User: How does a binder grip a helical surface where greasy and aromatic side chains lie among charged ones? My target is a membrane protein from Bacillaceae, possibly just one domain of it, and my binder is a nanobody.

Target: MNYHEIKQTLEEKKHHLVDKLKDPNLLSEQKIEIQNAIDNYEYIIELTEMNHYKRGTLIEGASDNE

Starting nanobody: EVQLLESGGGEVQPGGSLRLSCAASGFTLDLFPMSWYRQAPGKQREWVSTIFVEPIAKYAESVKGRFTISRDNAKNTLYLQMSSLRAEDTAVYYCAKVGNVIRIGGKRFPPAKYWGQGTLVTVKP

Co-folded model of the target and the binder:
């Protein structure tokens, strides 16, 4: 899979988890677990972007944001 | 409470195959990336593979093309299918779950890991 396909798949998983948080019947423990999973996917997406752009020549100095 | 229980290890001839299992409890396995690590006698624990979301998985160079990570979310179980086994694959294999992401100043940091007890794989000489 290329970068765009990987990022899209990760974003879709994250959005699915966000939608799961909208369930009014969730227990507090379930909400915490789903939020932790969202946080982990946000981190993975950030790493994926950093890894992709560090290998490219498109943006000089972009890595200093992290 | 997060618990991970590895099984499926054993003795195998070179070129053989094994499937390791990791039964998870205390969390929903589908929600999180899951990893396998291994530790050979006298060596440090090394990363083997991570599954993020199907079909996105990554492998250490030493196992690419020979090992396949997968999971069965209905059984809350992680797998490692090992084939073309070599003597250097002899190790105790551990599954691992990432903990909560830590945020400091809006920046995220790598979470700690939860480990299983391990399962021994021995590839005979």
């Amino acid at each position: 899979m290329n970068y765009h396909e990987i990022k899209q798949t990760l974003e879709e998983k994250k959005h699915h988890l966000v939608d799961k948080l909208k369930d009014p019947n969730l227990l507090s423990e379930q909400k915490i677990e789903i939020q932790n999973a969202i946080d982990n996917y946000e981190y993975i997406i950030e790493l994926t972007e950093m890894n992709h752009y560090k290998r490219g020549t498109l943006i000089e100095g972009a890595s200093d944001n992290e | 409470e997060v618990q991970l229980l590895e099984s499926g290890g054993g003795e195998v001839q070179p070129g053989g195959s094994l499937r390791l299992s990791c039964a998870a409890s205390g969390f929903t396995l589908d929600l999180f990336p899951m990893s396998w690590y291994r530790q050979a006698p006298g060596k440090q624990r090394e990363w083997v593979s991570t599954i993020f979301v199907e079909p996105i998985a990554k492998y250490a160079e030493s196992v690419k093309g020979r090992f396949t990570i997968s999971r069965d979310n209905a059984k809350n179980t992680l797998y490692l299918q090992m084939s073309s086994l070599r003597a250097e694959d002899t190790a105790v294999y551990y599954c691992a779950k990432v903990g909560n992401v830590i945020r400091i100043g809006g920046k995220r940091f790598p979470p700690a890991k939860y480990w299983g007890q391990g399962t021994l794989v021995t590839v005979k000489p």

Expert: It has to cover the nonpolar patches while giving nearby polar groups partners to replace the water they lose. All structures and binding outcomes here are computed predictions, not measurements. Numbering is sequential along each chain, rather than by an antibody scheme.

Initially, the binder's CDR1 loop lies against target Glu33, Asn36 and Ala37, also reaching Lys13 and Ile44. CDR2 meets the target's N-terminal region, Tyr41 and Ile44. CDR3 covers target Tyr43 and pairs arginines with Asp39, Glu42 and Glu46. Each step starts from the baseline, the best design so far.

User: Explain what K107R does to binding.

Expert: It leaves predicted binding about unchanged, so the baseline stays. Neither lysine nor arginine at this CDR3 position makes a lasting contact with the target.

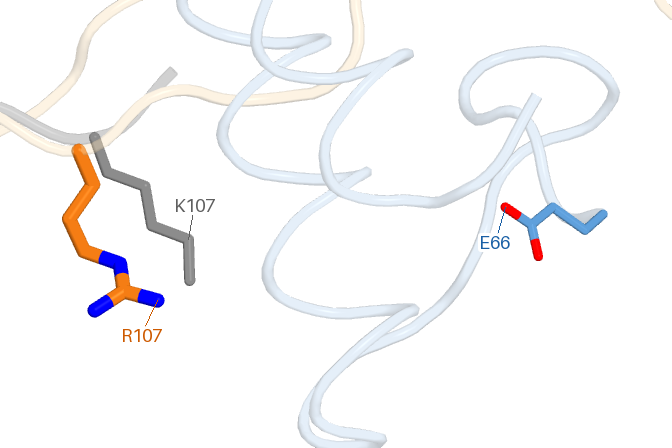
K107R near target Glu66, with the old side chain gray, the new one orange and target residues blue. Each close-up shows one of several predicted models, with close polar atoms joined by dashes; a bond that most other predictions lack is treated as absent in the text.

User: What does P33T/F52Y/G99V do to the strength of the complex?

Expert: It is predicted to weaken it. Binder Pro33 and Phe52 rest against target Ile44 in the baseline, and binder Gly99 grazes target Asn40. The variant cannot be placed reliably, and no single replacement can be blamed.

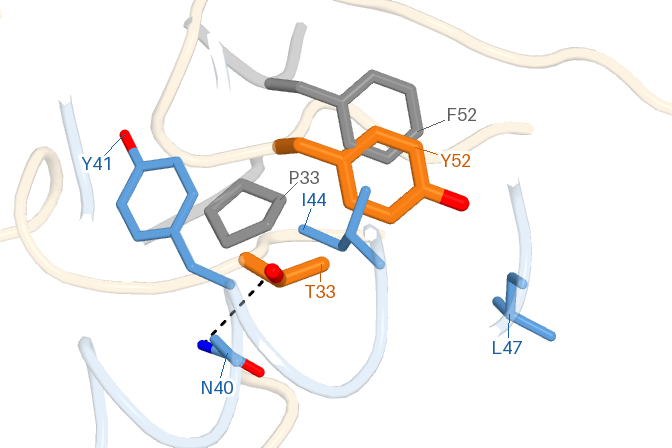
F52Y and P33T with target Asn40, Tyr41, Ile44 and Leu47.

User: Does T28A/V101A retain, exceed or fall short of the baseline's binding?

Expert: It falls short in the prediction. Binder Thr28 hydrogen-bonds to target Glu33, and binder Val101 nestles among target Asp39, Asn40 and Tyr43. The alanines remove a hydroxyl and some nonpolar bulk. Either loss could matter, but the new arrangement is uncertain.

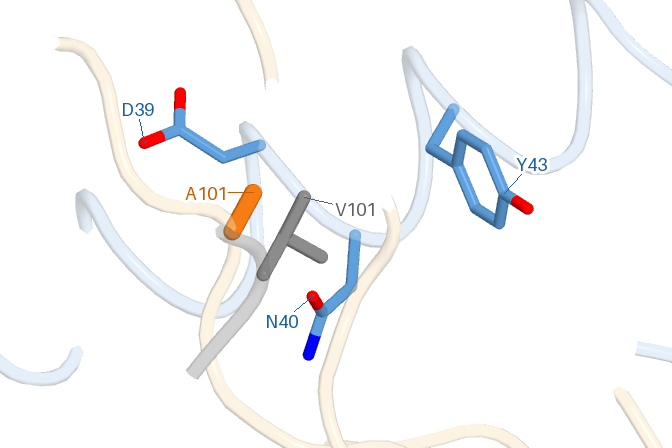
V101A with target Asp39, Asn40 and Tyr43.

User: Does E54S push affinity up or down?

Expert: Down, as modelled. Glu54 in CDR2 only brushes target Thr9, and the serine variant has no dependable placement, so the contacts do not explain the loss.

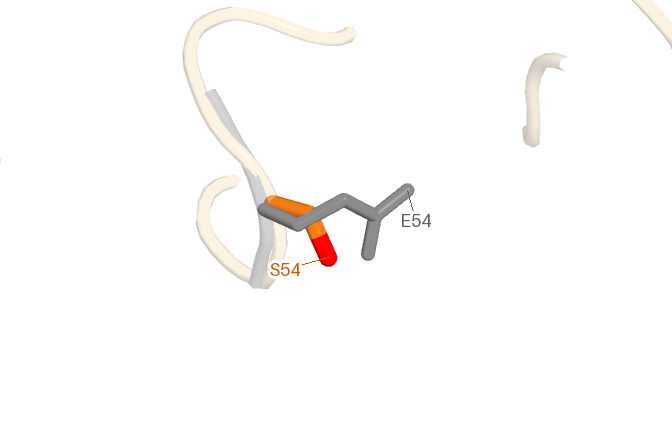
E54S, overlaid on the baseline's pose.

User: What is the expected effect of P55I/K58R?

Expert: It is expected to diminish binding. In CDR2, Pro55 leans on target Met1, while Lys58 has no regular partner. The variant's position is unresolved, but proline restricts the backbone, so removing it may loosen the loop.

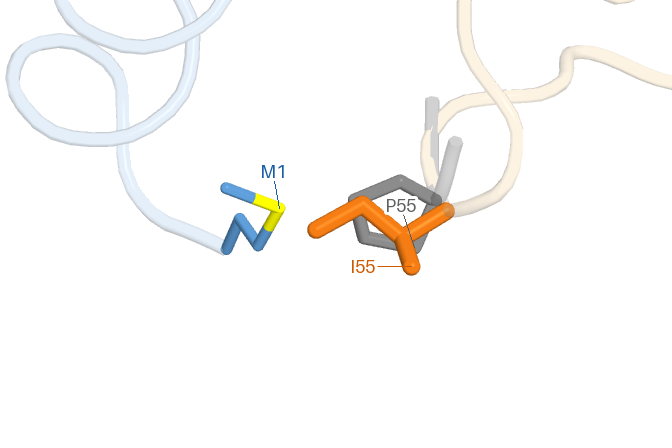
P55I, overlaid on the baseline's pose beside target Met1.

User: After G99V/N100G/K107R, does the binder attach better?

Expert: No, it is predicted to attach less well. Asn100 in CDR3 lies against target Asn36 and hydrogen-bonds to it. Glycine removes that amide, while valine at 99 may strain the loop, though there is no trustworthy structure to check either idea.

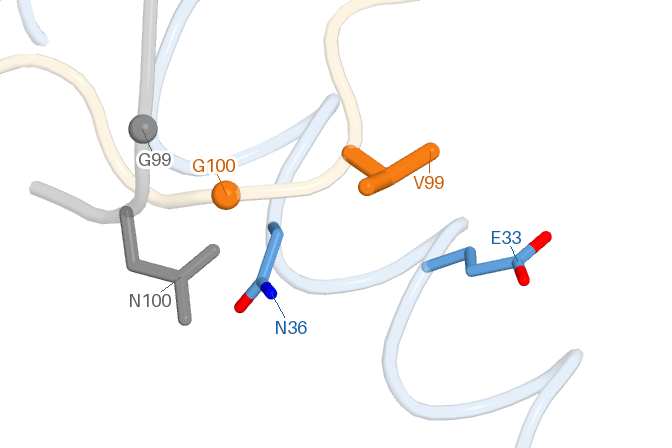
N100G and G99V with target Glu33 and Asn36.

User: Explain what K58R/K107R does to binding.

Expert: It leaves computed binding much the same and is not kept. Binder Arg58 just reaches target Gly61 and Ala62, and binder Arg107 remains unengaged. This points to P55I as the likelier cause of the P55I/K58R loss.

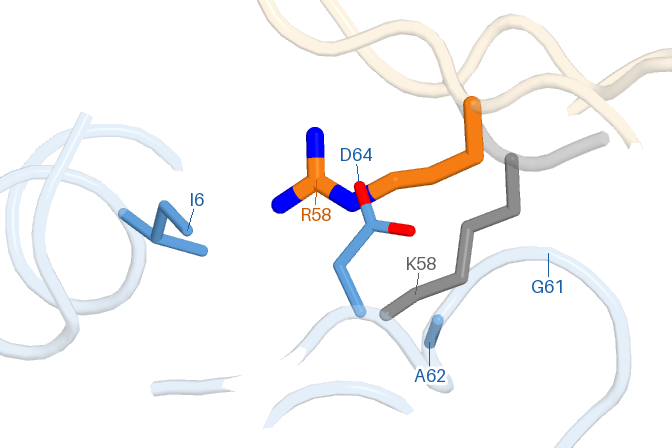
K58R with target Ile6, Gly61, Ala62 and Asp64.

User: What does G99N/K107R/F109V do to the strength of the complex?

Expert: It weakens the modelled complex and leaves its geometry unclear. Binder Gly99 and Phe109 only skim target Asn40 and Tyr43, respectively. Since K107R alone is neutral, the other replacements may be disturbing the shape of CDR3.

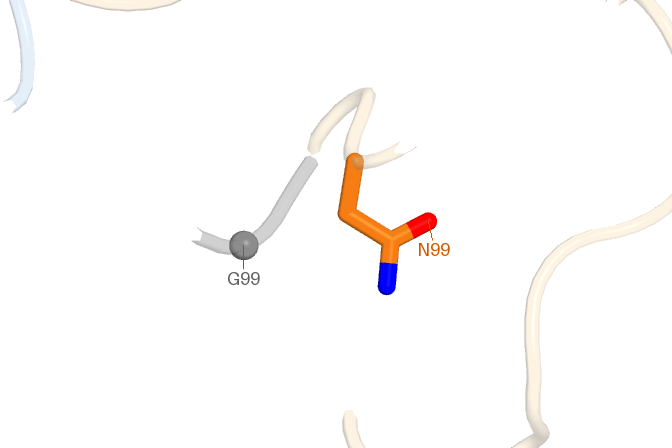
G99N, overlaid on the baseline's pose.

User: Does I56V retain, exceed or fall short of the baseline's binding?

Expert: It is predicted to retain it, and the baseline keeps isoleucine. Ile56 in CDR2 sits against target Ile6, Thr9 and Leu10, whereas valine meets Met1 and Thr9. This patch apparently accepts either branched, nonpolar side chain.

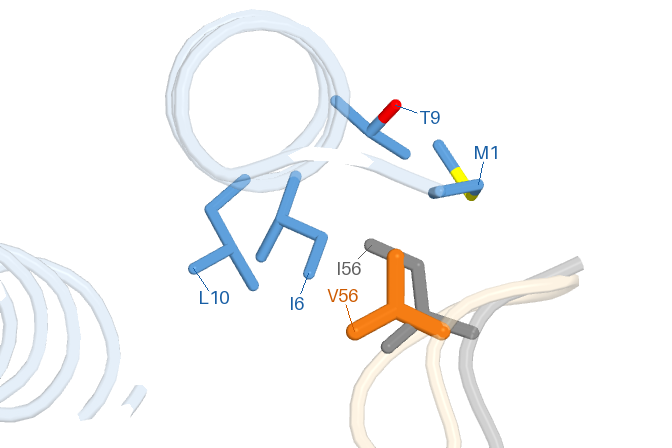
I56V with target Met1, Ile6, Thr9 and Leu10.

User: Does F27R/V53H/V101G move affinity up or down?

Expert: Far down, by prediction, with no reliable placement. Binder Phe27 scarcely meets target Glu33, but both valines are well engaged. Histidine at 53 may crowd target Lys13 and Tyr41, while glycine at 101 offers no side chain to target Asp39, Asn40 and Tyr43. These effects cannot be separated.

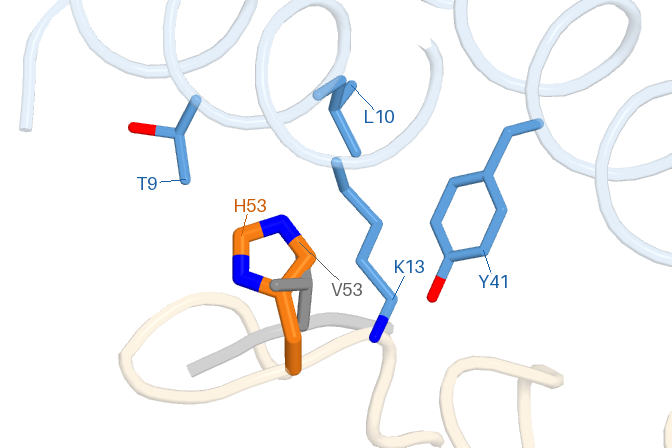
V53H, overlaid on the baseline's pose with target Thr9, Leu10, Lys13 and Tyr41.

User: What effect is expected from P55I/V101I?

Expert: Binding is expected to diminish. The original residues touch target Met1 and the Tyr43 patch, respectively, and the new contacts are uncertain. P55I is already suspect, so this says little about V101I.

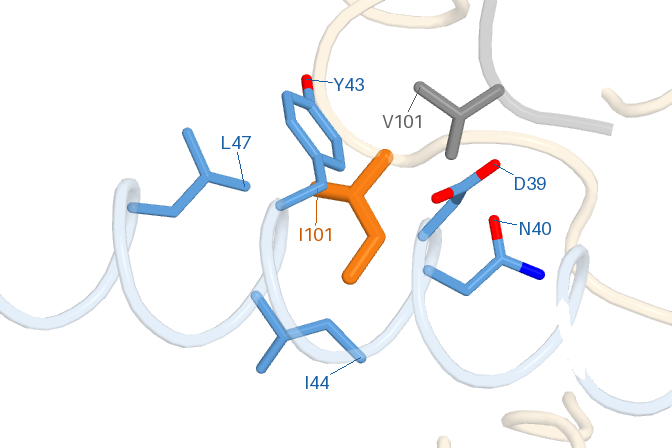
V101I, overlaid on the baseline's pose near target Asp39, Asn40 and Tyr43.

User: Does the binder attach better after F52Y/V101I/K107R?

Expert: Yes, it is predicted to attach better, and this becomes the baseline. Binder Tyr52 keeps the backbone hydrogen bond to target Tyr41 and the contact with Ile44, and now also touches target Glu66. Binder Ile101 covers target Asp39, Asn40 and Tyr43 as valine does, perhaps more fully with its extra carbon. Binder Arg107 still lacks a partner. The gain probably comes from position 52, 101 or both.

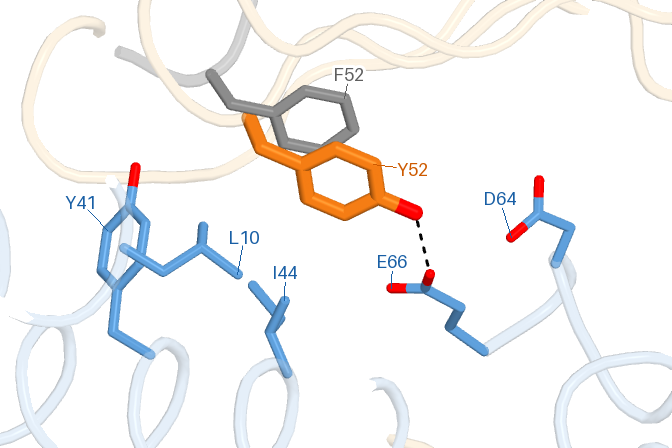
F52Y with target Leu10, Tyr41, Ile44, Asp64 and Glu66.

User: Explain what V53T does to binding.

Expert: It enhances predicted binding and joins the baseline. Threonine rests against target Lys13 just as valine does, and binder Ile56 gains contact with target Met1. Swapping a methyl for a hydroxyl preserves the branched shape and may better suit the polar ends of target Lys13 and Tyr41.

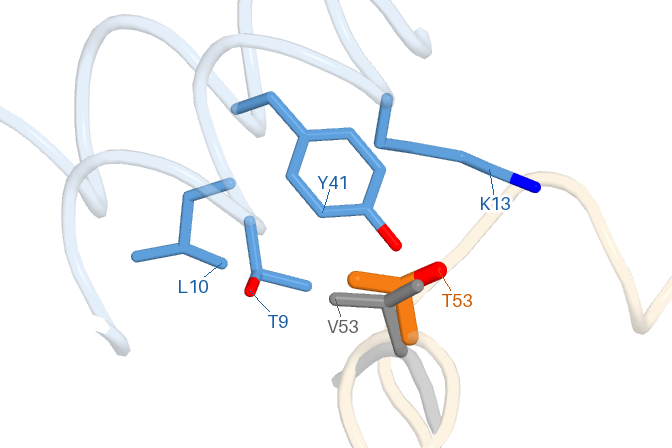
V53T with target Thr9, Leu10, Lys13 and Tyr41.

User: What does K113M do to the strength of the complex?

Expert: It weakens it, as computed. Neither residue at this CDR3 position holds onto the target, yet binder Arg108 loses its salt bridge to target Glu42. The effect seems indirect, perhaps through loop shape or reduced positive charge near an acidic target.

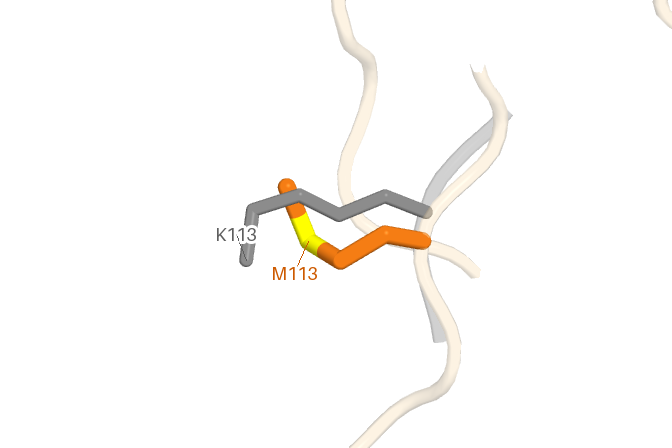
K113M on the binder.

User: Does D30G/P33T retain, exceed or fall short of the baseline's binding?

Expert: It exceeds it in the prediction, and both CDR1 replacements are carried forward. Gly30 gives up aspartate's salt bridge and backbone hydrogen bond to target Lys13, and Thr33 only grazes target Ile44, where proline sits snugly. Binder Tyr52 also loses its backbone bond to target Tyr41, and binder Ile56 leaves target Met1.

In exchange, binder Leu31 settles against target Ala37 and binder Thr53 hydrogen-bonds to target Tyr41. The loops may seat better overall, though neither replacement can be credited alone. With P33T and F52Y now both accommodated, G99V looks the likeliest problem in P33T/F52Y/G99V.

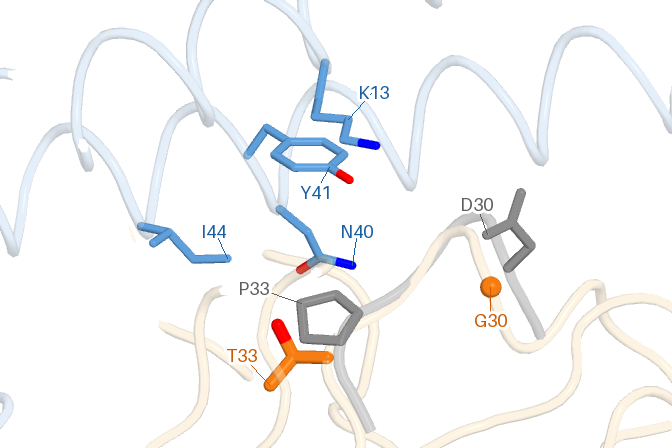
P33T and D30G with target Lys13, Asn40, Tyr41 and Ile44.

User: What is the expected effect of P55I/K58R/F109G?

Expert: It is expected to diminish binding greatly. Of these binder residues, only Pro55 steadily touches the target, at Met1, and the variant has no clear docking position. Losing that proline and adding a flexible glycine to CDR3 may unsettle both loops.

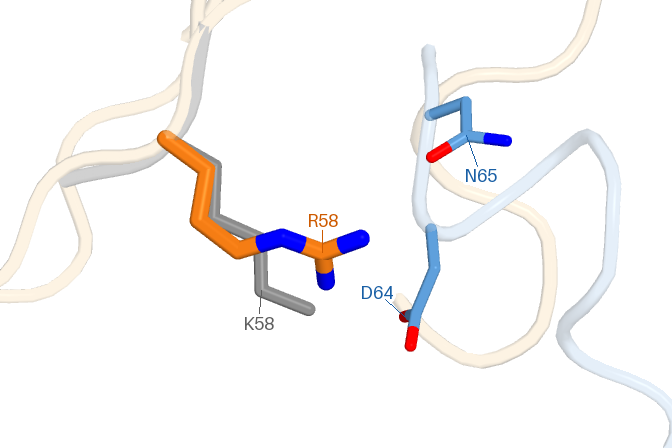
K58R, overlaid on the baseline's pose with target Asp64 and Asn65.

User: After K58R/K113M, does the binder attach better?

Expert: No, it attaches less well in the model. Binder Arg58 forms a new salt bridge to target Glu60, position 113 stays unengaged, and the binder shifts. Its Phe32, Tyr52 and Pro111 gain contacts with target Asn40, Tyr41 and Tyr43, respectively. However, its Leu31 leaves target Ala37, its Pro55 leaves target Met1, and its Thr53 loses the bond to target Tyr41. K113M, unfavorable alone earlier, plausibly contributes.

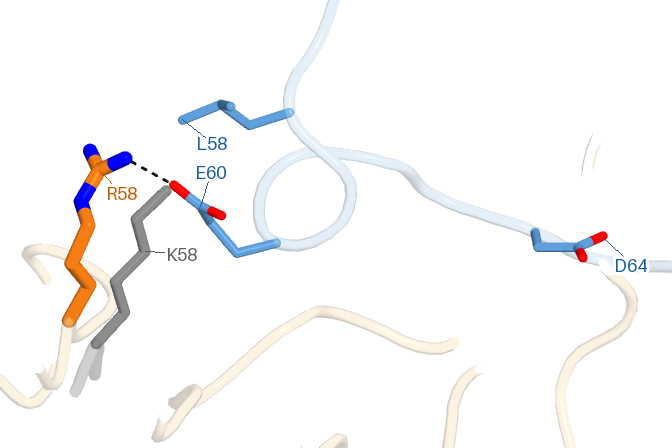
K58R with target Leu58, Glu60 and Asp64.

User: Explain what K58R/R108L/K113E does to binding.

Expert: It impairs predicted binding. Binder Arg108 forms salt bridges with target Glu42 and Glu46. Leucine lies against target Tyr43 and Glu46 but cannot pair with a charge, although binder Pro111 gains contact with that tyrosine. Binder positions 58 and 113 stay clear of the target. Both the lost bridges and the charge reversal at 113 could hurt against this acidic surface.

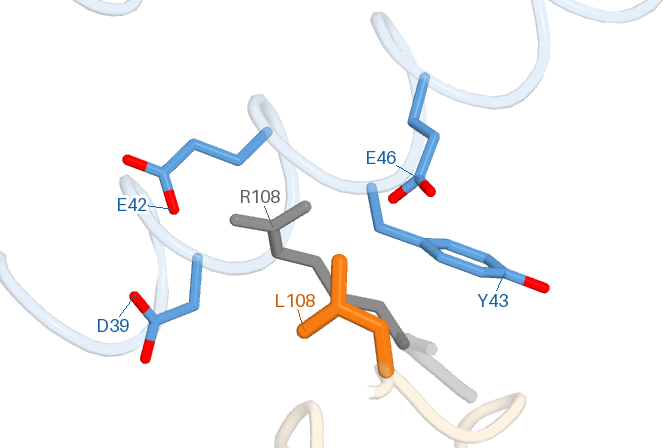
R108L with target Asp39, Glu42, Tyr43 and Glu46.

User: Which design is best overall?

Expert: The one carrying D30G/P33T/F52Y/V53T/V101I/K107R. It is predicted to bind far better than the start, with a confidently modelled interface.

Final nanobody: EVQLLESGGGEVQPGGSLRLSCAASGFTLGLFTMSWYRQAPGKQREWVSTIYTEPIAKYAESVKGRFTISRDNAKNTLYLQMSSLRAEDTAVYYCAKVGNIIRIGGRRFPPAKYWGQGTLVTVKP

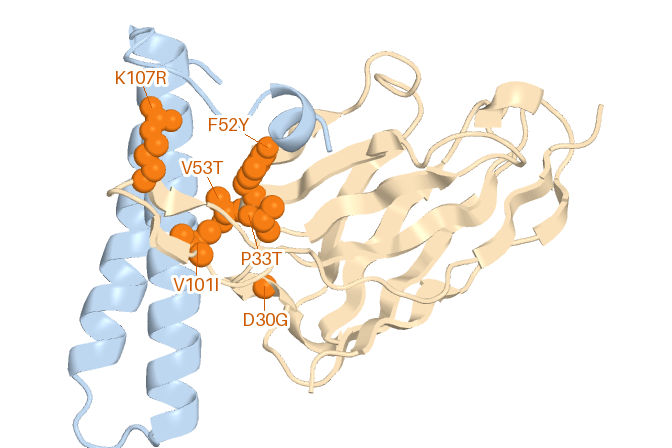
The final complex, with the target pale blue, the binder pale orange and side chains that differ from the start as orange spheres.

User: What does this target want from a binder?

Expert: The predictions favor nonpolar packing bordered by matched polar groups. In CDR1, that means Thr28 hydrogen-bonding to target Glu33, with greasy Leu31 and Phe32 over target Ala37. In CDR2, it means aromatic Tyr52 on target Ile44, small, hydroxyl-bearing Thr53 at target Tyr41, Pro55 on target Met1, and isoleucine or valine at 56. In CDR3, it means Asn100 bonding to target Asn36, branched Ile101 against target Tyr43, and Arg103 and Arg108 facing target Asp39, Glu42 and Glu46.

They also favor binder Gly30 and Thr33 together, and keeping binder Glu54 and Lys113 despite their scant contact. On the less certain evidence of combined replacements, they argue against enlarging binder Gly99, replacing Pro55, shrinking positions 100, 101 or 109, and removing the positive charge at 108.